The target was small ubiquitin-related modifier 2-A-like isoform X1, a SUMO-family protein from the aphid Myzus persicae, and the binder was a 113-residue nanobody.

Target sequence: MDVRVAPEPGSPITLTVMGPGEYCTQFRMKNTCQFKKLMIAYSNVTRLILESLRFQFEGDIINETDTPYSKNLSDGDMIKVFQPMD

Starting nanobody: DVQLVESGGGLVQPGGSLRLSCAASESISSLVMIAWYRQGPGEQRELVAVILKNGRTYYADSVKGRFTISRDNAKNMVYLLMSNLRPEDTAVYYCNRDVLAPWGQGTQVTVSS

Structure prediction before any mutation:
């Protein structure tokens, strides 16, 4: 895998976000930026209530203070968004 | 900046196969994902398949085992190989890099006897 070399802190990353309706969009951010920024941006773009959303990477919960760097995400990685109703 | 154009649709009998193409105007190696969607008559557009930059794929349950998405970065192409087609697969198919980006014209697939 050509991405086995870790990106430098502060470098740009683009992430795939799959929402509850299975529509995919992308978000670009610095890999040291907290996910709170992505979460707010997603909520604004989709008009979904932020507090109703859960963000996950490969089954692991993403907290708003995590960063792509701290979670070892790579360019293009998919974040899934759920509404935990039940 | 990257334009995606769908092609390869047509009329096919049930059980048949088609390969759809998504041609990019520029290099796709920097695109983090490309997805195929479809919209049947009177239906909402639905996700069919996704391919990520790292090659990982995702498929809608309705097409798992029958459809294969792939990408060829050297040719700036993404493909959707559809096998064992059913009348329910009749739709306009679209490729897209971000649901917020403009949609193309799509390519019509009709599965009929």

The site spanned target strand residues T14, T16, M18, E22 to Q26, M78 and K80, helix residues V45 and T46, and loop residues E58 and D75 to D77. Both chains are numbered sequentially, not by an antibody scheme. Each mutant was compared with the parent sequence, meaning the best design up to that point. All structures and binding outcomes here were computed, and none was measured.

## K53R

K53R, in the binder's CDR2, decreased predicted affinity. The lysine had formed a salt bridge with target D75, whereas the mutant could not be placed reliably. Arginine keeps the positive charge, so its longer reach or broader tip may have been the difficulty.

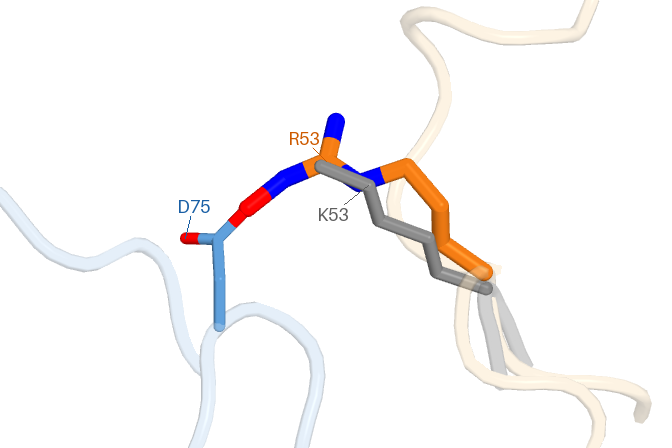
K53R near target D75, with the old side chain in gray, the new one in orange and target residues in blue. In every panel, a dashed line is a polar contact in that particular model; the discussion ignores those that don't recur across predictions.

## R56L

The CDR2 substitution R56L was predicted to be strongly deleterious. R56 had paired with target E58, and without it no dependable binding mode emerged. Leucine cannot form a salt bridge, and probably left that acidic side chain without a partner.

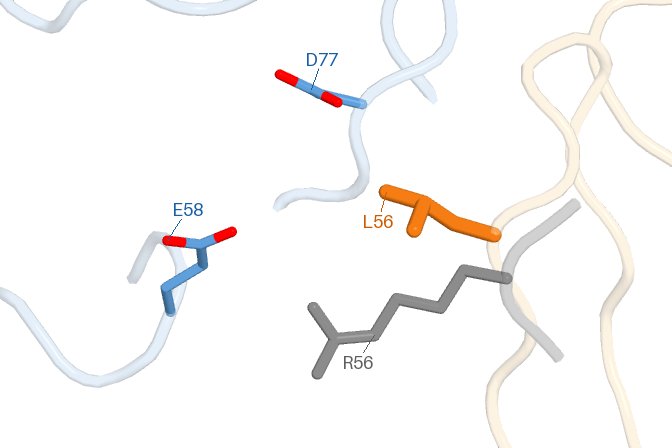
R56L shown with target E58 and D77.

## V50Y

With V50Y, also in CDR2, predicted affinity fell sharply. The valine had only grazed target M18, C24 and M78, and the mutant's position was uncertain. Light contact need not mean spare room, and tyrosine was perhaps too large for the gap.

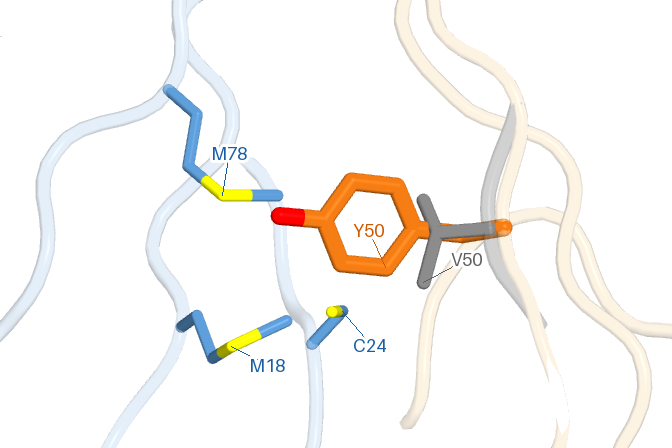
V50Y laid onto the earlier design's pose, beside target M18, C24 and M78.

## D98S

D98S in CDR3 was predicted to be highly damaging. The aspartate had rested against target T25 and Q26, hydrogen bonding to T25 and to the Q26 backbone. The serine mutant gave no trustworthy complex, plausibly because a short hydroxyl side chain could not replace both bonds.

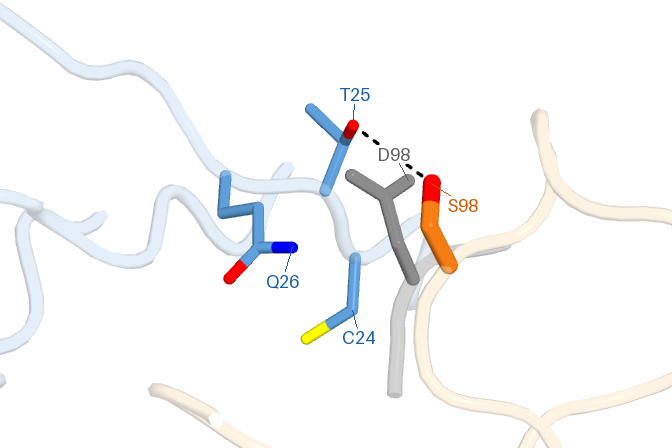
D98S next to target C24, T25 and Q26.

## Y58F

Y58F in CDR2 caused a large decrease in predicted affinity. Y58 had no consistent target contact in this parent, yet removing its hydroxyl left the binding mode unresolved. The contacts did not explain the result.

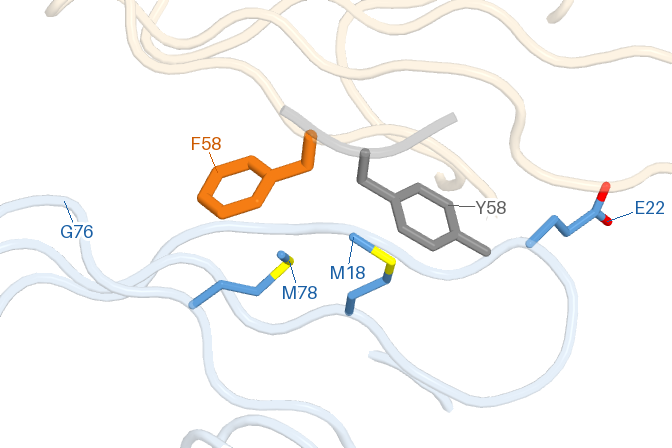
Y58F among target M18, E22, G76 and M78.

## L100F

Predicted affinity increased with L100F in CDR3. Leucine had touched only target V45, while phenylalanine also reached T25 and T46. The broad ring appeared to bridge strand and helix, covering nonpolar surface that includes the threonine methyl groups. L100F was carried forward into the parent sequence.

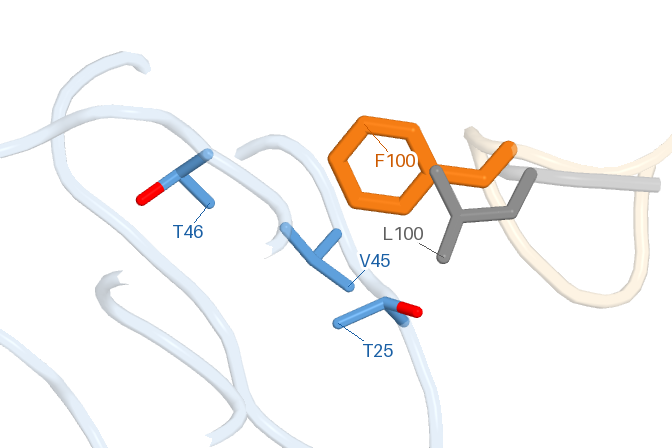
L100F with target T25, V45 and T46.

## F100I

F100I, at the same CDR3 position, was predicted to be very deleterious. The ring's contacts with target T25, V45 and T46 gave way to an uncertain arrangement. Isoleucine is hydrophobic but shorter and branched near the backbone, so shape seemed to matter as well as greasiness.

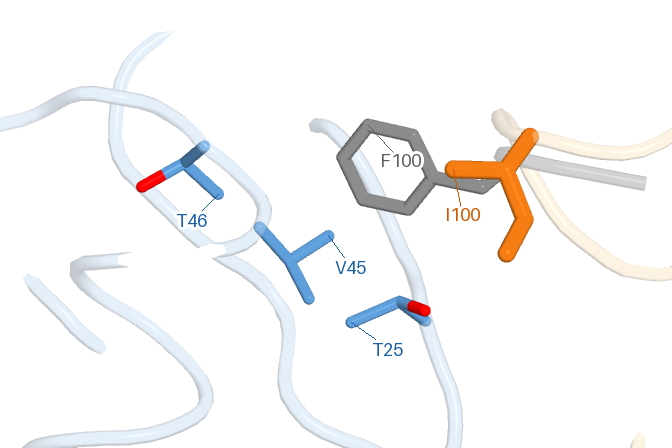
F100I alongside target T25, V45 and T46.

## F100P

F100P lowered predicted affinity steeply. Phenylalanine had spanned target T25, V45 and T46, but the proline mutant could not be docked with confidence. Proline offers little reach and restricts the backbone, either of which might have disturbed CDR3.

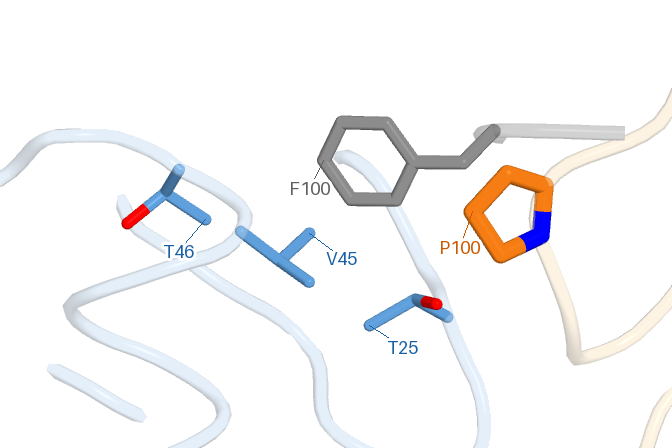
F100P laid onto the earlier design's pose, near target T25, V45 and T46.

## Y58M

The CDR2 substitution Y58M was predicted to be severely damaging. In the parent, which now carried F100, Y58 lay against target M18 and E22 and hydrogen bonded to E22. Methionine yielded no reliable complex. Like phenylalanine, it lacks the hydroxyl, which suggested a role for that group.

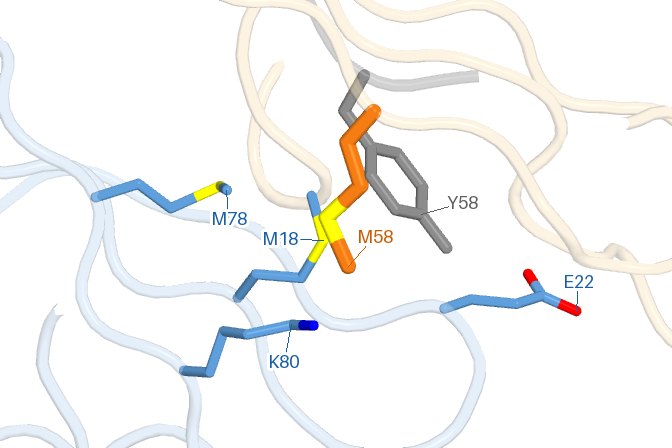
Y58M surrounded by target M18, E22, M78 and K80.

## V99L

A large drop in predicted affinity followed V99L in CDR3. Valine had nestled against target Y23 and C24, with a backbone-to-backbone hydrogen bond to C24. The mutant's placement was unclear. Leucine is longer and lacks valine's strand-favoring beta branch, so it may have upset this close pairing.

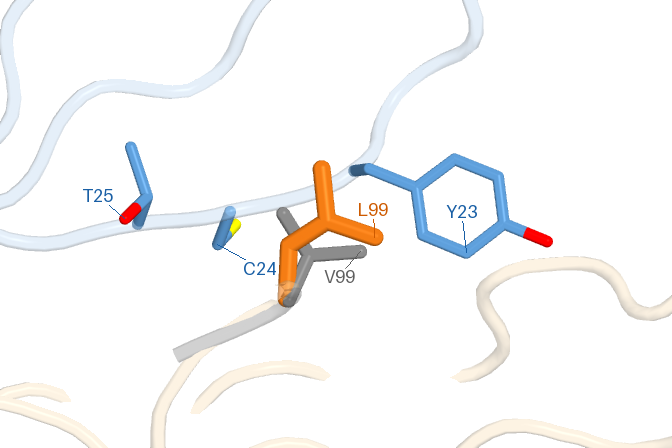
V99L beside target Y23, C24 and T25.

## M33F

M33F in CDR1 was predicted to be beneficial. Phenylalanine met the same target residues as methionine, T16, C24 and T25, while binder D98 lost its hydrogen bond to the Q26 backbone. A rigid, flat ring may have covered this strand surface better than a flexible chain. M33F joined L100F in the parent sequence.

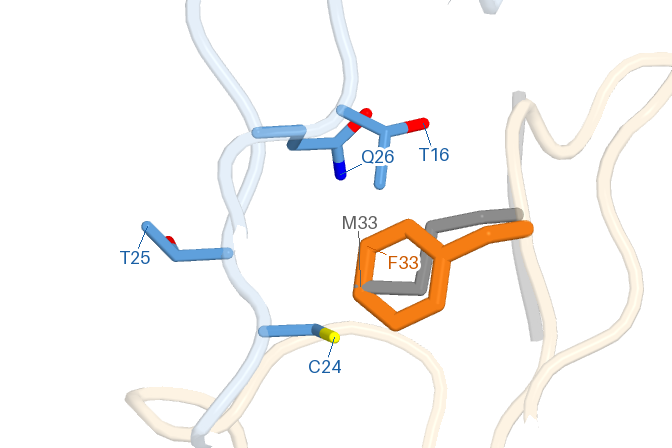
M33F with target T16, C24, T25 and Q26.

## L52Q

Predicted affinity decreased with L52Q in CDR2. Leucine had contacted target T16 and M78. Glutamine kept M78 and gained a hydrogen bond to the G76 backbone, but lost T16. The new bond apparently did not repay the loss of nonpolar contact, and L52 was kept.

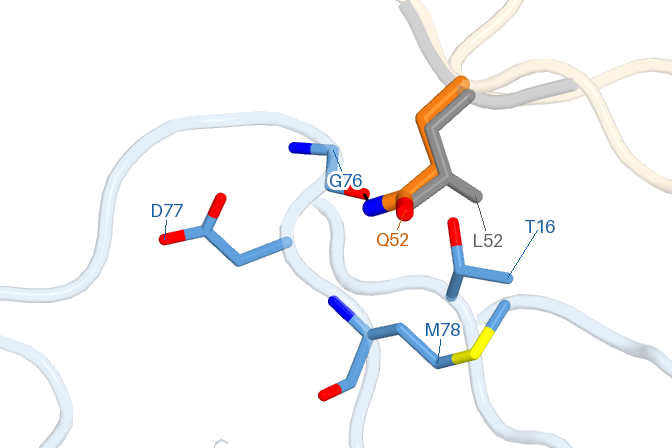
L52Q near target T16, G76, D77 and M78.

## V32T

V32T in CDR1 was predicted to be neutral. Threonine preserved valine's contacts with target T14, Q26 and G76, added T16 and hydrogen bonded to Q26, while binder R45 gained side contact with target Y23. The similar size and branching probably explained the tolerance. The extra contacts brought no clear advantage, so the parent retained V32.

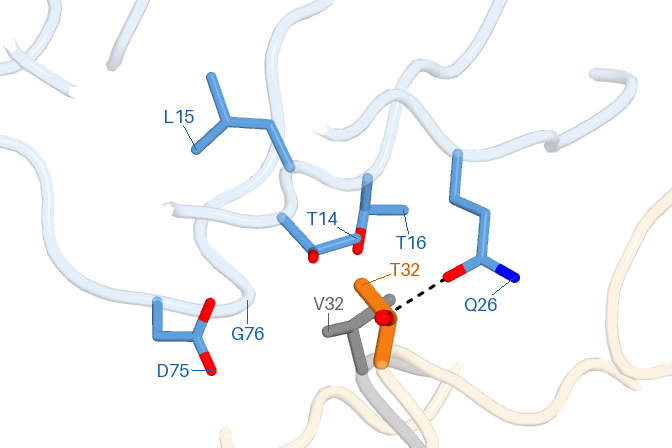
V32T amid target T14, T16, Q26 and G76.

## V32L

V32L was predicted to be strongly damaging. Valine had fitted against target T14, Q26 and G76, but no convincing complex was obtained with leucine. Together with the threonine result, this suggested a tight space suited to a small, beta-branched residue.

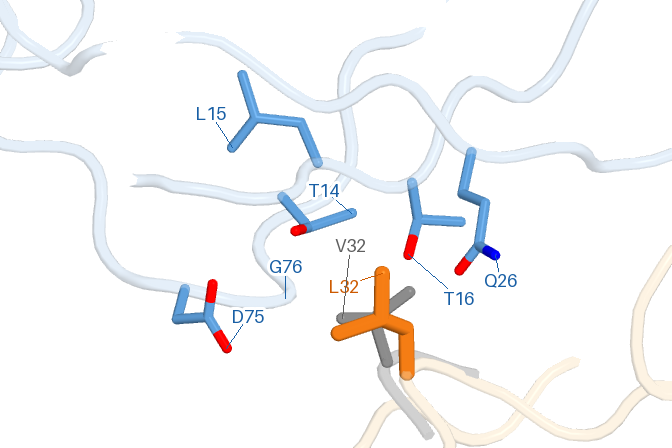
V32L shown with target T14, T16, Q26 and G76.

## Y58S

Y58S in CDR2 greatly reduced predicted affinity. In this parent the tyrosine leaned on target M78, whereas serine made no lasting target contact. Neither a ring alone, a flexible nonpolar chain nor a short hydroxyl had replaced tyrosine. Both ring and hydroxyl may have been needed, although Y58's shifting contacts left its role uncertain.

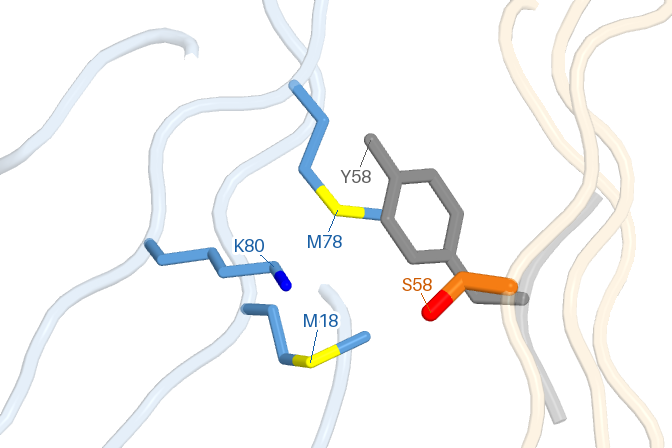
Y58S with target M18, M78 and K80.

## F33Y

F33Y in CDR1 was predicted to be highly deleterious. Tyrosine kept the ring's contacts with target T16, C24 and T25 and added hydrogen bonds to the C24 and T25 backbone, while binder R97 gained a backbone hydrogen bond to target Q26. These gains did not account for the outcome. Possibly the hydroxyl was costly to bury at a spot that had accepted nonpolar methionine and phenylalanine.

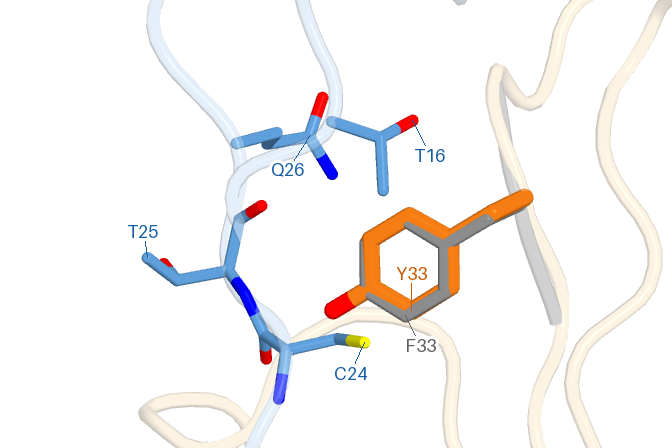
F33Y next to target T16, C24, T25 and Q26.

## V99S

The CDR3 substitution V99S decreased predicted affinity. Serine kept the backbone pairing with target C24 and added another hydrogen bond to that backbone, but lost valine's snug contact with Y23 and C24. Binder F100 picked up Y23, yet framework Y37 lost both its Y23 contact and its bond to the C24 backbone, and R45 lost its backbone bond to Y23. With leucine also disfavored, valine's compact nonpolar shape seemed to support this whole cluster.

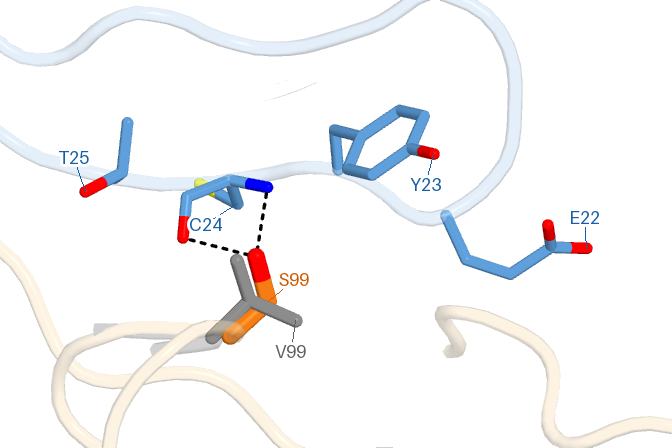
V99S beside target E22, Y23, C24 and T25.

## Overall design

The best design carried L100F and M33F. Its predicted affinity was far higher than that of the starting nanobody, and its modelled interface was moderately confident.

Final sequence: DVQLVESGGGLVQPGGSLRLSCAASESISSLVFIAWYRQGPGEQRELVAVILKNGRTYYADSVKGRFTISRDNAKNMVYLLMSNLRPEDTAVYYCNRDVFAPWGQGTQVTVSS

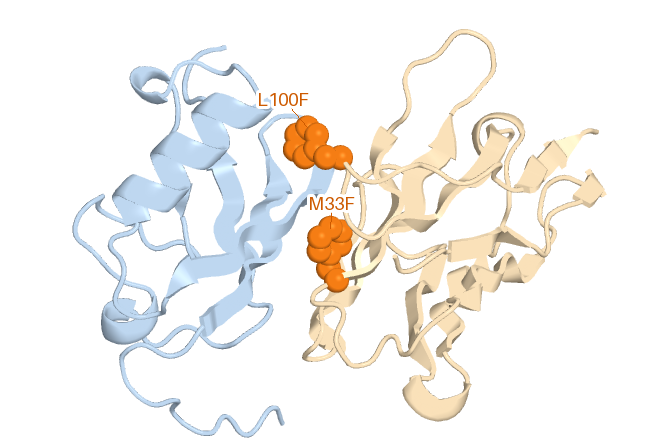
The whole final complex, with the target in pale blue, the binder in pale orange and the side chains that differ from the start as orange spheres.

## Target preferences

The predictions favored a binder organized around the target strand from E22 to Q26. Binder V99 paired with the C24 backbone and D98 hydrogen bonded to T25, while framework Y37, R45 and L47 engaged E22 to C24. Phenylalanine was preferred at binder position 33, over target T16, C24 and T25, and at position 100, which in the final model touched T25 and V45.

Around this core, the predictions favored a small beta-branched residue at binder position 32, valine at 50 and 99, leucine at 52 and tyrosine at 58. They also favored keeping binder K53 and R56 opposite target D75 and E58.

Changes to avoid, by the same predictions, were extra bulk at 32, 50 or 99, isoleucine or proline at 100, serine at 98, and replacement of Y58 or either basic residue, even lysine by arginine. Polar groups at 33, 52 and 99 added hydrogen bonds but lowered predicted affinity, so well-fitted nonpolar side chains appeared to suit those positions better.